Side-chain swaps in a minibinder for YbeY

Our target is the endoribonuclease YbeY from Legionellales, a member of a bacterial enzyme family involved in ribosomal RNA maturation. The site combines strands, a neighbouring helix and loops, and offers both aromatic and acidic side chains.

Target sequence: MPITHNSPHYIDVQNQSDPIDIAEKDFNDWANTTLQTLKCAPAELSLCIVDASTIQTLNHTYRQQDKPTNVLAFPSELPDYVALEYRFLGDVILCAEVIYREAQEFNKPLDAHWAHIVVHGILHLLGFDHINDEDAKRMQAQEIIILDILGFASPYLHEDTYIE

Our starting binder has 78 residues and meets this surface with two helices: MEEEIREVRERMERLRERIKALKKALKEVEEDDEDGGGDGDSSAETYMLYLFQIEQAEIKYEELYRRYQKLIRKMREQ

This is the structural model for those sequences.
């Protein structure tokens, strides 16, 4: 059972796009479970839902790829000596249109796909990557553990071309 | 309603402190570039990252401010 009511973490959820079928509570549950499973010190992070044109512009500007993507993670670069009450981990930018389309294409339940993408983005804020096979397996193992706690099946049971 | 007003105020204050920290960090990156001490590509990416994160924090702050004003007006109308 997720412990979300008195979590020491603060999750800023902002929808800058059309309304979506995922409630703010779900985003909070997913983010808090991720941080609690990894035993993070009290932290803040931002989850921002944007439209396809906005995420395409961000992807072009910051990743030199002029196309929409499902998620972008922007870790904080604030120095460790900055004395904020809660450490700011960064921003996860999410595109509802792409996530919806992928859920349809891969025959995944919409909520399960959203949860996977959110967990994936937060793990990037925490320093996980998938640059090589060993790093990818370590990151995937964490995703599977967290999603299982949330009640979702492993996203890696079928061939999946999804790579950040 | 009083609990919601308090919560919104606390979130706004945390954002204000985050924005201040990001702006200070942004200024430090600008000063390092002027001295020629940094890696040009890495400094540019860090500069743009700080600008982006400041912008997102300010957008969220404004959203919360509008919510705060609405809550205060409703309280006065009781």
């Amino acid at each position: 059972m997720p412990i979300t009511h008195n979590s020491p973490h603060y999750i800023d959820v902002q929808n800058q796009s059309d309304p979506i079928d995922i409630a703010e509570k779900d985003f909070n549950d997913w983010a808090n479970t991720t941080l609690q499973t990894l035993k993070c010190a009290p932290a803040e992070l931002s989850l921002c839902i944007v439209d396809a044109s906005t995420i395409q512009t961000l992807n072009h500007t910051y990743r030199q790829q002029d196309k929409p993507t499902n998620v972008l993670a922007f870790p904080s670069e604030l120095p460790d000596y900055v004395a904020l009450e809660y450490r700011f981990l960064g921003d996860v930018i999410l595109c509802a249109e792409v996530i919806y389309r992928e859920a349809q294409e891969f025959n995944k339940p919409l909520d399960a796909h959203w949860a996977h993408i959110v967990v994936h983005g937060i793990l990037h804020l925490l320093g996980f990557d998938h640059i090589n096979d060993e790093d990818a397996k370590r990151m995937q193992a964490q995703e599977i553990i967290i999603l299982d706690i949330l009640g979702f099946a492993s996203p890696y049971l079928h061939e999946d071309t999804y790579i950040e | 309603m009083e609990e919601e007003i308090r919560e919104v105020r606390e979130r706004m204050e945390r954002l204000r402190e985050r924005i201040k920290a990001l702006k200070k960090a942004l200024k430090e990156v600008e000063e390092d570039d002027e001295d020629g001490g940094g890696d040009g590509d890495s400094s540019a990416e860090t500069y743009m990252l700080y600008l982006f994160q400041i912008e997102q924090a300010e957008i969220k702050y404004e959203e919360l401010y509008r919510r705060y004003q609405k809550l205060i007006r409703k309280m006065r109308e009781q």

Nothing here is measured in a laboratory; every structure and binding effect is a computational prediction. Each mutant is made from, and compared with, the best design so far, which we call the baseline. Swaps are always in the binder.

Mutant 1. We begin with aspartate in place of Glu28, which has no steady target contact, and alanine in place of Met48, which rests against the target's Tyr62. Predicted affinity is essentially unchanged, so the baseline stays. Alanine keeps both the packing and a backbone hydrogen bond to Tyr62, suggesting that methionine's length is unnecessary.

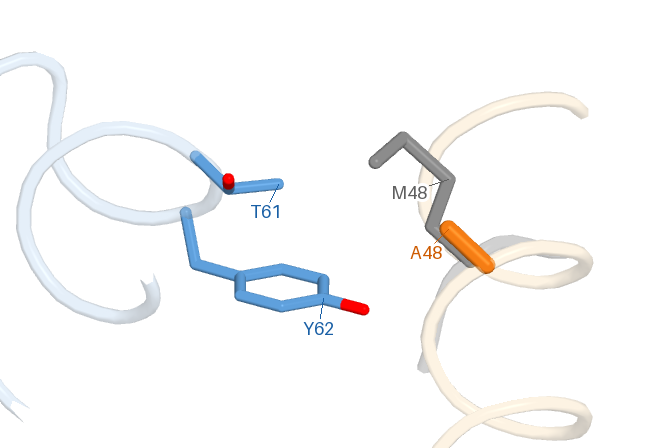
Alanine in place of Met48 near target Thr61 and Tyr62, with the old side chain gray, the new one orange and target residues blue. These views use one predicted model apiece and draw its polar contacts as dashes; only those that persist from model to model count as bonds in the text.

Mutant 2. Leucine goes in place of Tyr50, a second-helix residue that lies against the target's Glu77 and hydrogen-bonds to its backbone. Predicted affinity increases, and this becomes the baseline. Leucine keeps only the packing, while the binder's Glu45 and Leu49 gain contact with target Tyr62, and Arg18 with target Leu84. The smaller side chain may let the binder settle more closely.

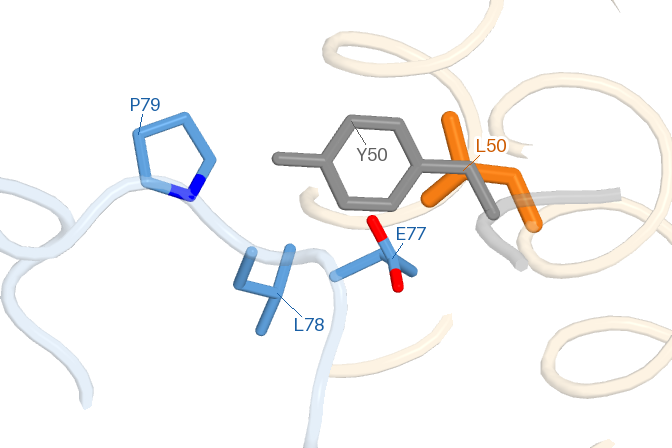
Leucine in place of Tyr50, beside target Glu77, Leu78 and Pro79.

Mutant 3. Next door, we put asparagine in place of Leu49, which packs against the target's Tyr62, Phe74 and Glu77. Here predicted affinity decreases. Asparagine hydrogen-bonds to target Arg63 and Glu77 but leaves both aromatic rings, and the binder's Arg18 loses its salt bridge to target Asp12. The new polar bonds apparently cannot repay the lost hydrophobic contact.

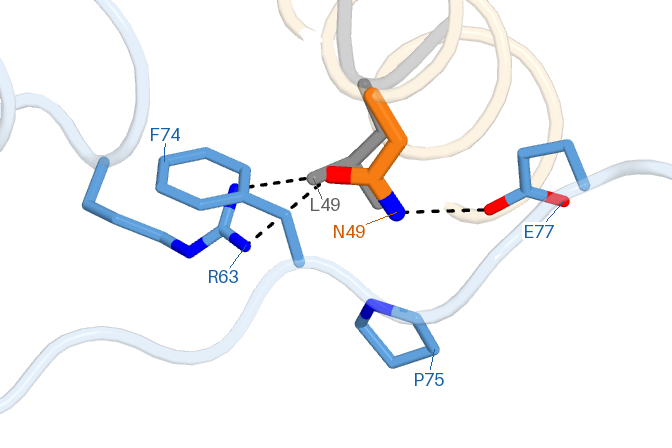
Asparagine in place of Leu49 with target Arg63, Phe74 and Glu77, the old binder overlaid on the new pose.

Mutant 4. Now take isoleucine in place of Met48, the residue leaning on target Tyr62. Predicted affinity holds level, and we keep the baseline. Isoleucine packs on the same ring and makes a backbone hydrogen bond to that residue, though the binder's Gln56 and Lys60 lose contacts with target Gln14. Position 48 seems indifferent among these nonpolar shapes.

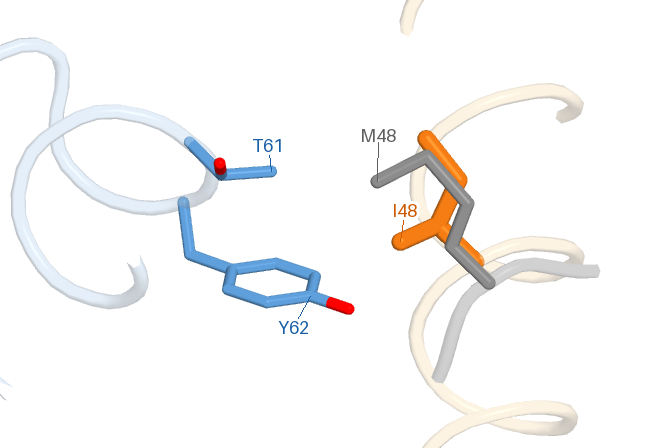
Isoleucine in place of Met48, next to target Thr61 and Tyr62.

Mutant 5. Here we have tryptophan in place of Leu49 and asparagine in place of Phe52. The leucine touches target Tyr62, Phe74 and Glu77; the phenylalanine touches target Leu58, Asp91 and Ile93. Predicted affinity decreases sharply. The binder can no longer be placed with confidence, so we cannot read new contacts. Tryptophan may crowd the hydrophobic patch, or asparagine may leave it unfilled, or both.

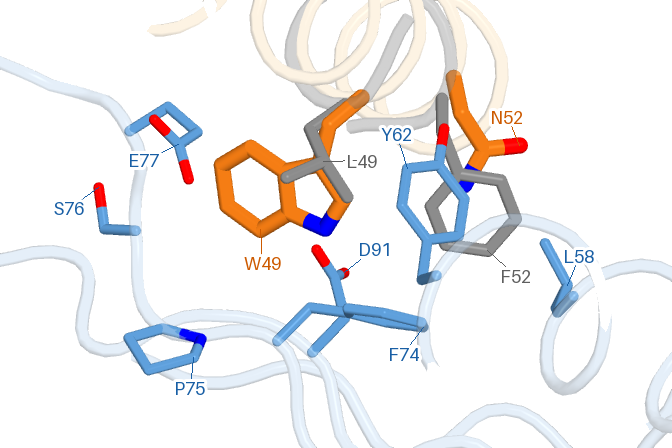
Tryptophan in place of Leu49 and asparagine in place of Phe52, overlaid on the earlier pose near target Leu58, Tyr62, Phe74 and Asp91.

Mutant 6. We try valine in place of Gln56, which hydrogen-bonds to target Gln14 and Gln16 and packs against Cys48. The result is an increase in predicted affinity, and a new baseline. Valine retains only the backbone hydrogen bond to Gln14, while the binder's Arg18 shifts its packing from target Leu84 to Glu44. The contacts hardly explain the gain; perhaps a compact nonpolar group costs less to bury than an amide.

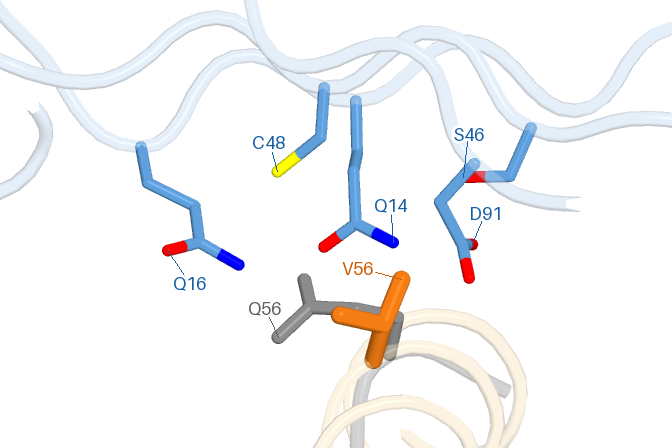
Valine in place of Gln56, facing target Gln14, Gln16, Cys48 and Asp91.

Mutant 7. Aspartate in place of Lys60 reverses a charge. The lysine lies against target Asp12 and Gln14 and hydrogen-bonds to the backbone of Val13. Predicted affinity barely moves, and the baseline stands. Aspartate hydrogen-bonds to target Gln14 and Ser46, which may offset its closeness to the like-charged Asp12.

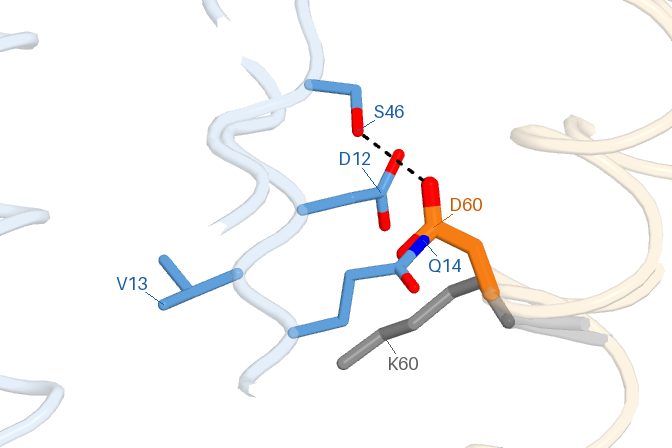
Aspartate in place of Lys60, among target Asp12, Val13, Gln14 and Ser46.

Mutant 8. Consider valine in place of Leu49, which touches target Tyr62, Phe74 and Glu77. We see no real change in predicted affinity, so leucine stays. Valine reaches the same partners, and the binder's Thr46 gains a hydrogen bond to Glu77. A smaller side chain seems sufficient provided it still covers the rings.

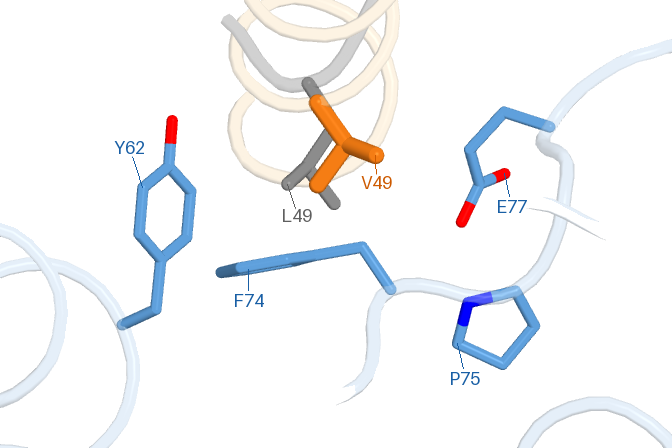
Valine in place of Leu49, with target Tyr62, Phe74 and Glu77.

Mutant 9. This one has lysine in place of Glu17, which only grazes target Leu84, and serine in place of Leu49, with its contacts to target Tyr62, Phe74 and Glu77. Predicted affinity decreases. Lysine remains peripheral, while serine keeps only Glu77. The swaps are not separated, but the loss of both rings echoes asparagine and points toward position 49.

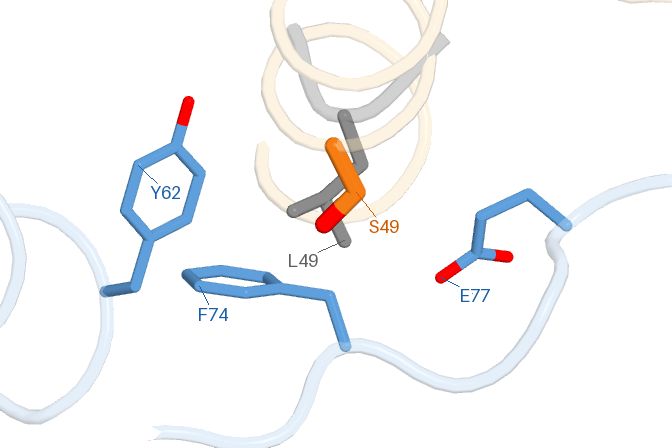
Serine in place of Leu49, near target Tyr62, Phe74 and Glu77.

Mutant 10. On the first helix, leucine goes in place of Arg11, which currently packs against target Tyr10. Predicted affinity stays about where it is, as does the baseline. Leucine makes the same contact, so the positive charge appears dispensable.

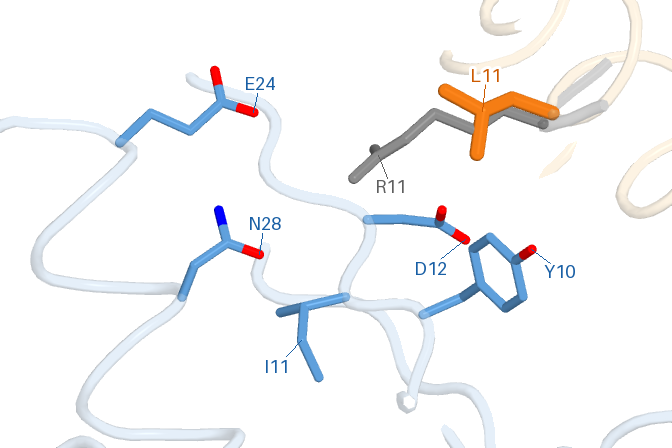
Leucine in place of Arg11, beside target Tyr10, Ile11 and Asp12.

Mutant 11. We pair glutamate in place of Arg11, the neighbour of target Tyr10, with phenylalanine in place of Gln53. That glutamine hydrogen-bonds to target Asp91 and to the backbones of Phe74, Pro75 and Glu77. There is a large decrease in predicted affinity, and no reliable binding arrangement emerges. A phenyl ring cannot supply those bonds, making it the likelier cause, although a new negative charge near the target's Asp12 could contribute.

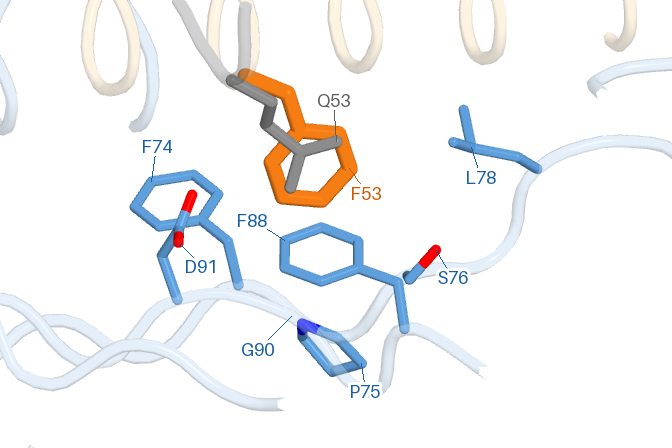
Phenylalanine in place of Gln53, with target Phe74, Pro75, Phe88 and Asp91.

Mutant 12. Next come glutamine in place of Glu10, which just brushes target Tyr10, and asparagine in place of Val56, whose backbone bonds to target Gln14. Predicted affinity decreases. Gln10 has no steady contact, and Asn56 bonds to target Asp91 instead of Gln14. Valine has now outperformed both amides at 56, consistent with a cost for burying polar groups, though the accompanying swap leaves some doubt.

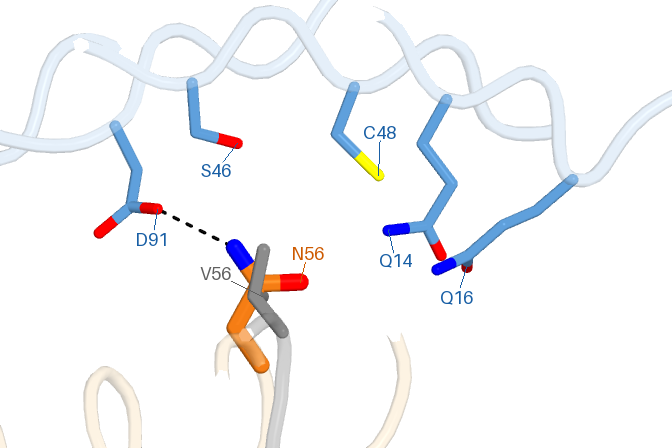
Asparagine in place of Val56, facing target Gln14, Ser46, Cys48 and Asp91.

Mutant 13. We put glutamine in place of Ala25, a first-helix residue resting on target Pro79. Predicted affinity is much the same, and alanine stays. Glutamine also rests on the proline, so there seems to be room here but little to gain from it.

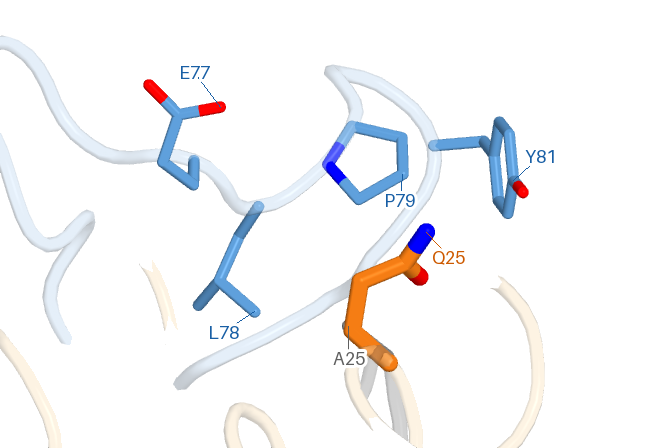
Glutamine in place of Ala25, by target Leu78, Pro79 and Tyr81.

Mutant 14. Two neighbours change: serine in place of Ile59, and tyrosine in place of Lys60. The isoleucine scarcely reaches target Gln14 and Gln16; the lysine packs on target Asp12 and Gln14 and bonds to the Val13 backbone. Predicted affinity increases, and both swaps enter the baseline. Serine hydrogen-bonds to both glutamines, tyrosine lies over Asp12 and Gln14, and the binder's Arg67 gains a salt bridge to target Glu24. A small hydroxyl and a broad ring plausibly suit this polar surface, but we cannot divide the credit.

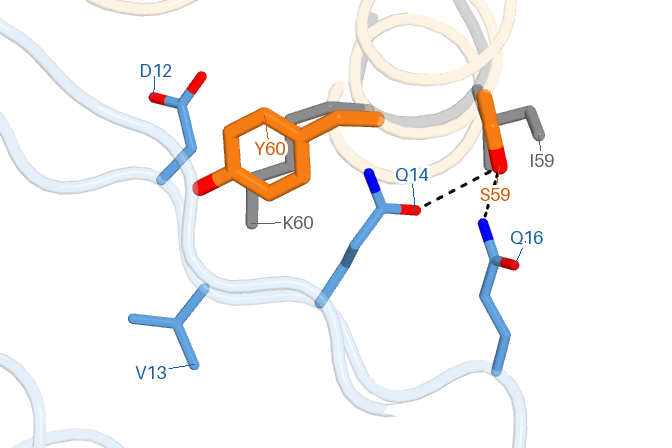
Serine in place of Ile59 and tyrosine in place of Lys60, with target Asp12, Gln14 and Gln16.

Mutant 15. Isoleucine goes in place of Glu7, which has no lasting contact with the target. The effect on predicted affinity is negligible, and we leave the baseline alone. Isoleucine only skims target His5, probably too lightly to matter.

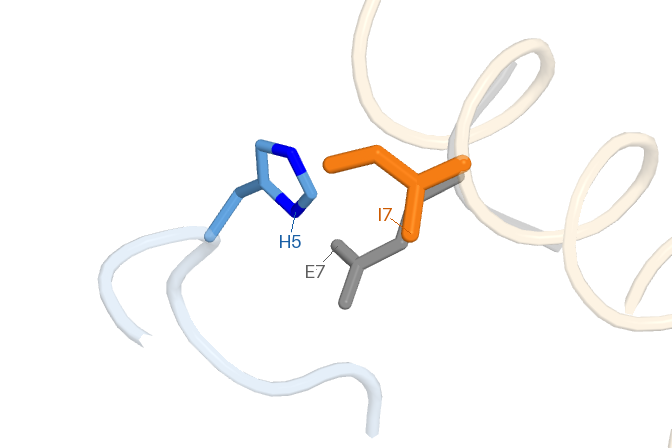
Isoleucine in place of Glu7, near target His5.

Mutant 16. We combine proline in place of Leu50, which packs on target Glu77, with alanine in place of Ser59, which bonds to target Gln14 and Gln16. Predicted affinity decreases. Proline still touches Glu77, but alanine has no hydroxyl and hardly meets the glutamines. Those lost bonds may be responsible, though proline could also strain the helix.

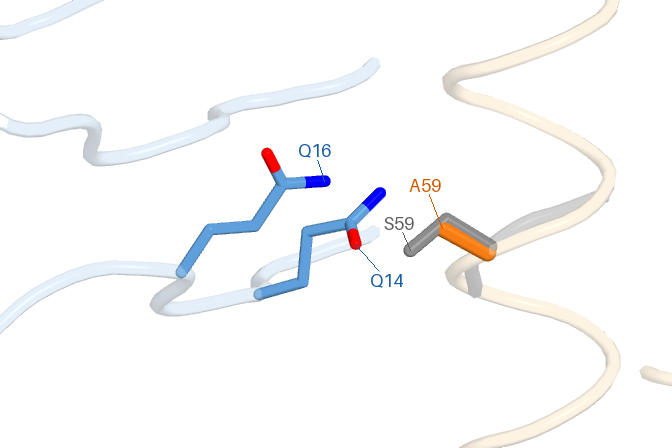
Alanine in place of Ser59, opposite target Gln14 and Gln16.

Mutant 17. Now we have phenylalanine in place of Leu49, against target Tyr62, Phe74 and Glu77, and aspartate in place of Gln53, which bonds to target Asp91 and the nearby backbone. The decrease in predicted affinity is steep. Phenylalanine keeps leucine's partners, whereas aspartate loses glutamine's hydrogen bonds and brings a negative charge close to Asp91. That makes position 53 the stronger suspect, though neither swap is tried alone.

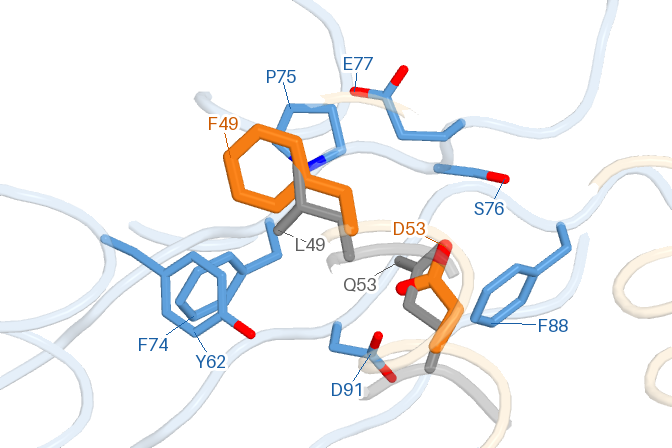
Aspartate in place of Gln53 and phenylalanine in place of Leu49, with target Tyr62, Phe74, Glu77 and Asp91.

Mutant 18. Asparagine goes in place of Arg14, which packs on target Tyr10 and Tyr86 and forms a salt bridge with Glu44. Predicted affinity shows little change, so arginine remains. Asparagine keeps only the Tyr86 contact. The salt bridge may be worth little, perhaps because water competes for it.

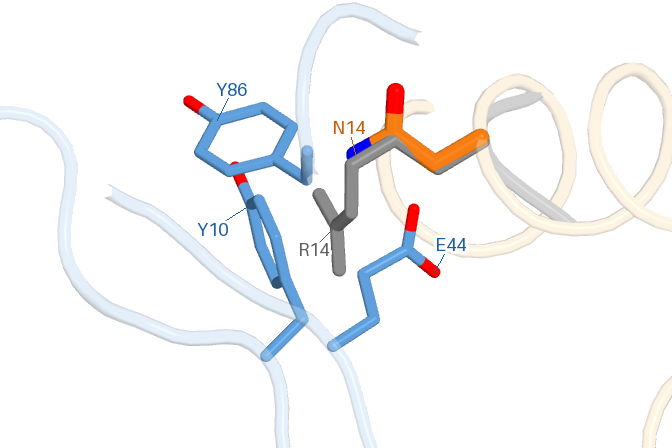
Asparagine in place of Arg14, with target Tyr10, Glu44 and Tyr86.

Our best design is therefore mutant 14, carrying Leu50, Val56, Ser59 and Tyr60. Its predicted affinity is far above the starting design's, and its interface is modelled with confidence.

Final sequence: MEEEIREVRERMERLRERIKALKKALKEVEEDDEDGGGDGDSSAETYMLLLFQIEVAESYYEELYRRYQKLIRKMREQ

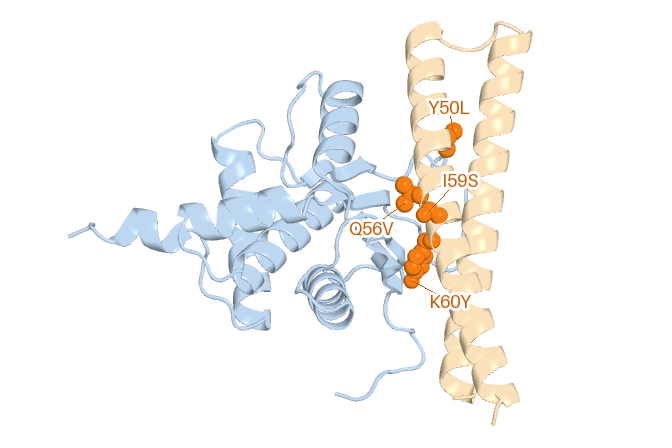
The final complex, with the target pale blue, the binder pale orange and side chains that differ from the start as orange spheres.

So what does this target want? The predictions favor a second helix that covers the target's Leu58, Tyr62, Phe74 and Ile93 with hydrophobic side chains: leucine or valine at 49, and phenylalanine at 52. Beside these, they favor glutamine at 53, whose amide bonds to target Asp91 and the backbone around Pro75. The support for 52 and 53 comes from contacts and paired swaps. Leucine is preferred to tyrosine at 50, and valine to an amide at 56. Serine at 59 with tyrosine at 60 suits the target's Asp12, Gln14 and Gln16.

On the first helix, Arg18 pairs with target Asp12 and Glu44 and Leu22 rests on target Leu78, though neither is varied here. Binder positions 7, 11, 14, 25 and 48 each tolerate change. The predictions argue against small polar residues at 49, against pairing tryptophan there with a polar 52, and against an acid or aromatic ring at 53. Across these mutants, an added hydrogen bond does not by itself raise predicted affinity, least of all when it costs hydrophobic packing.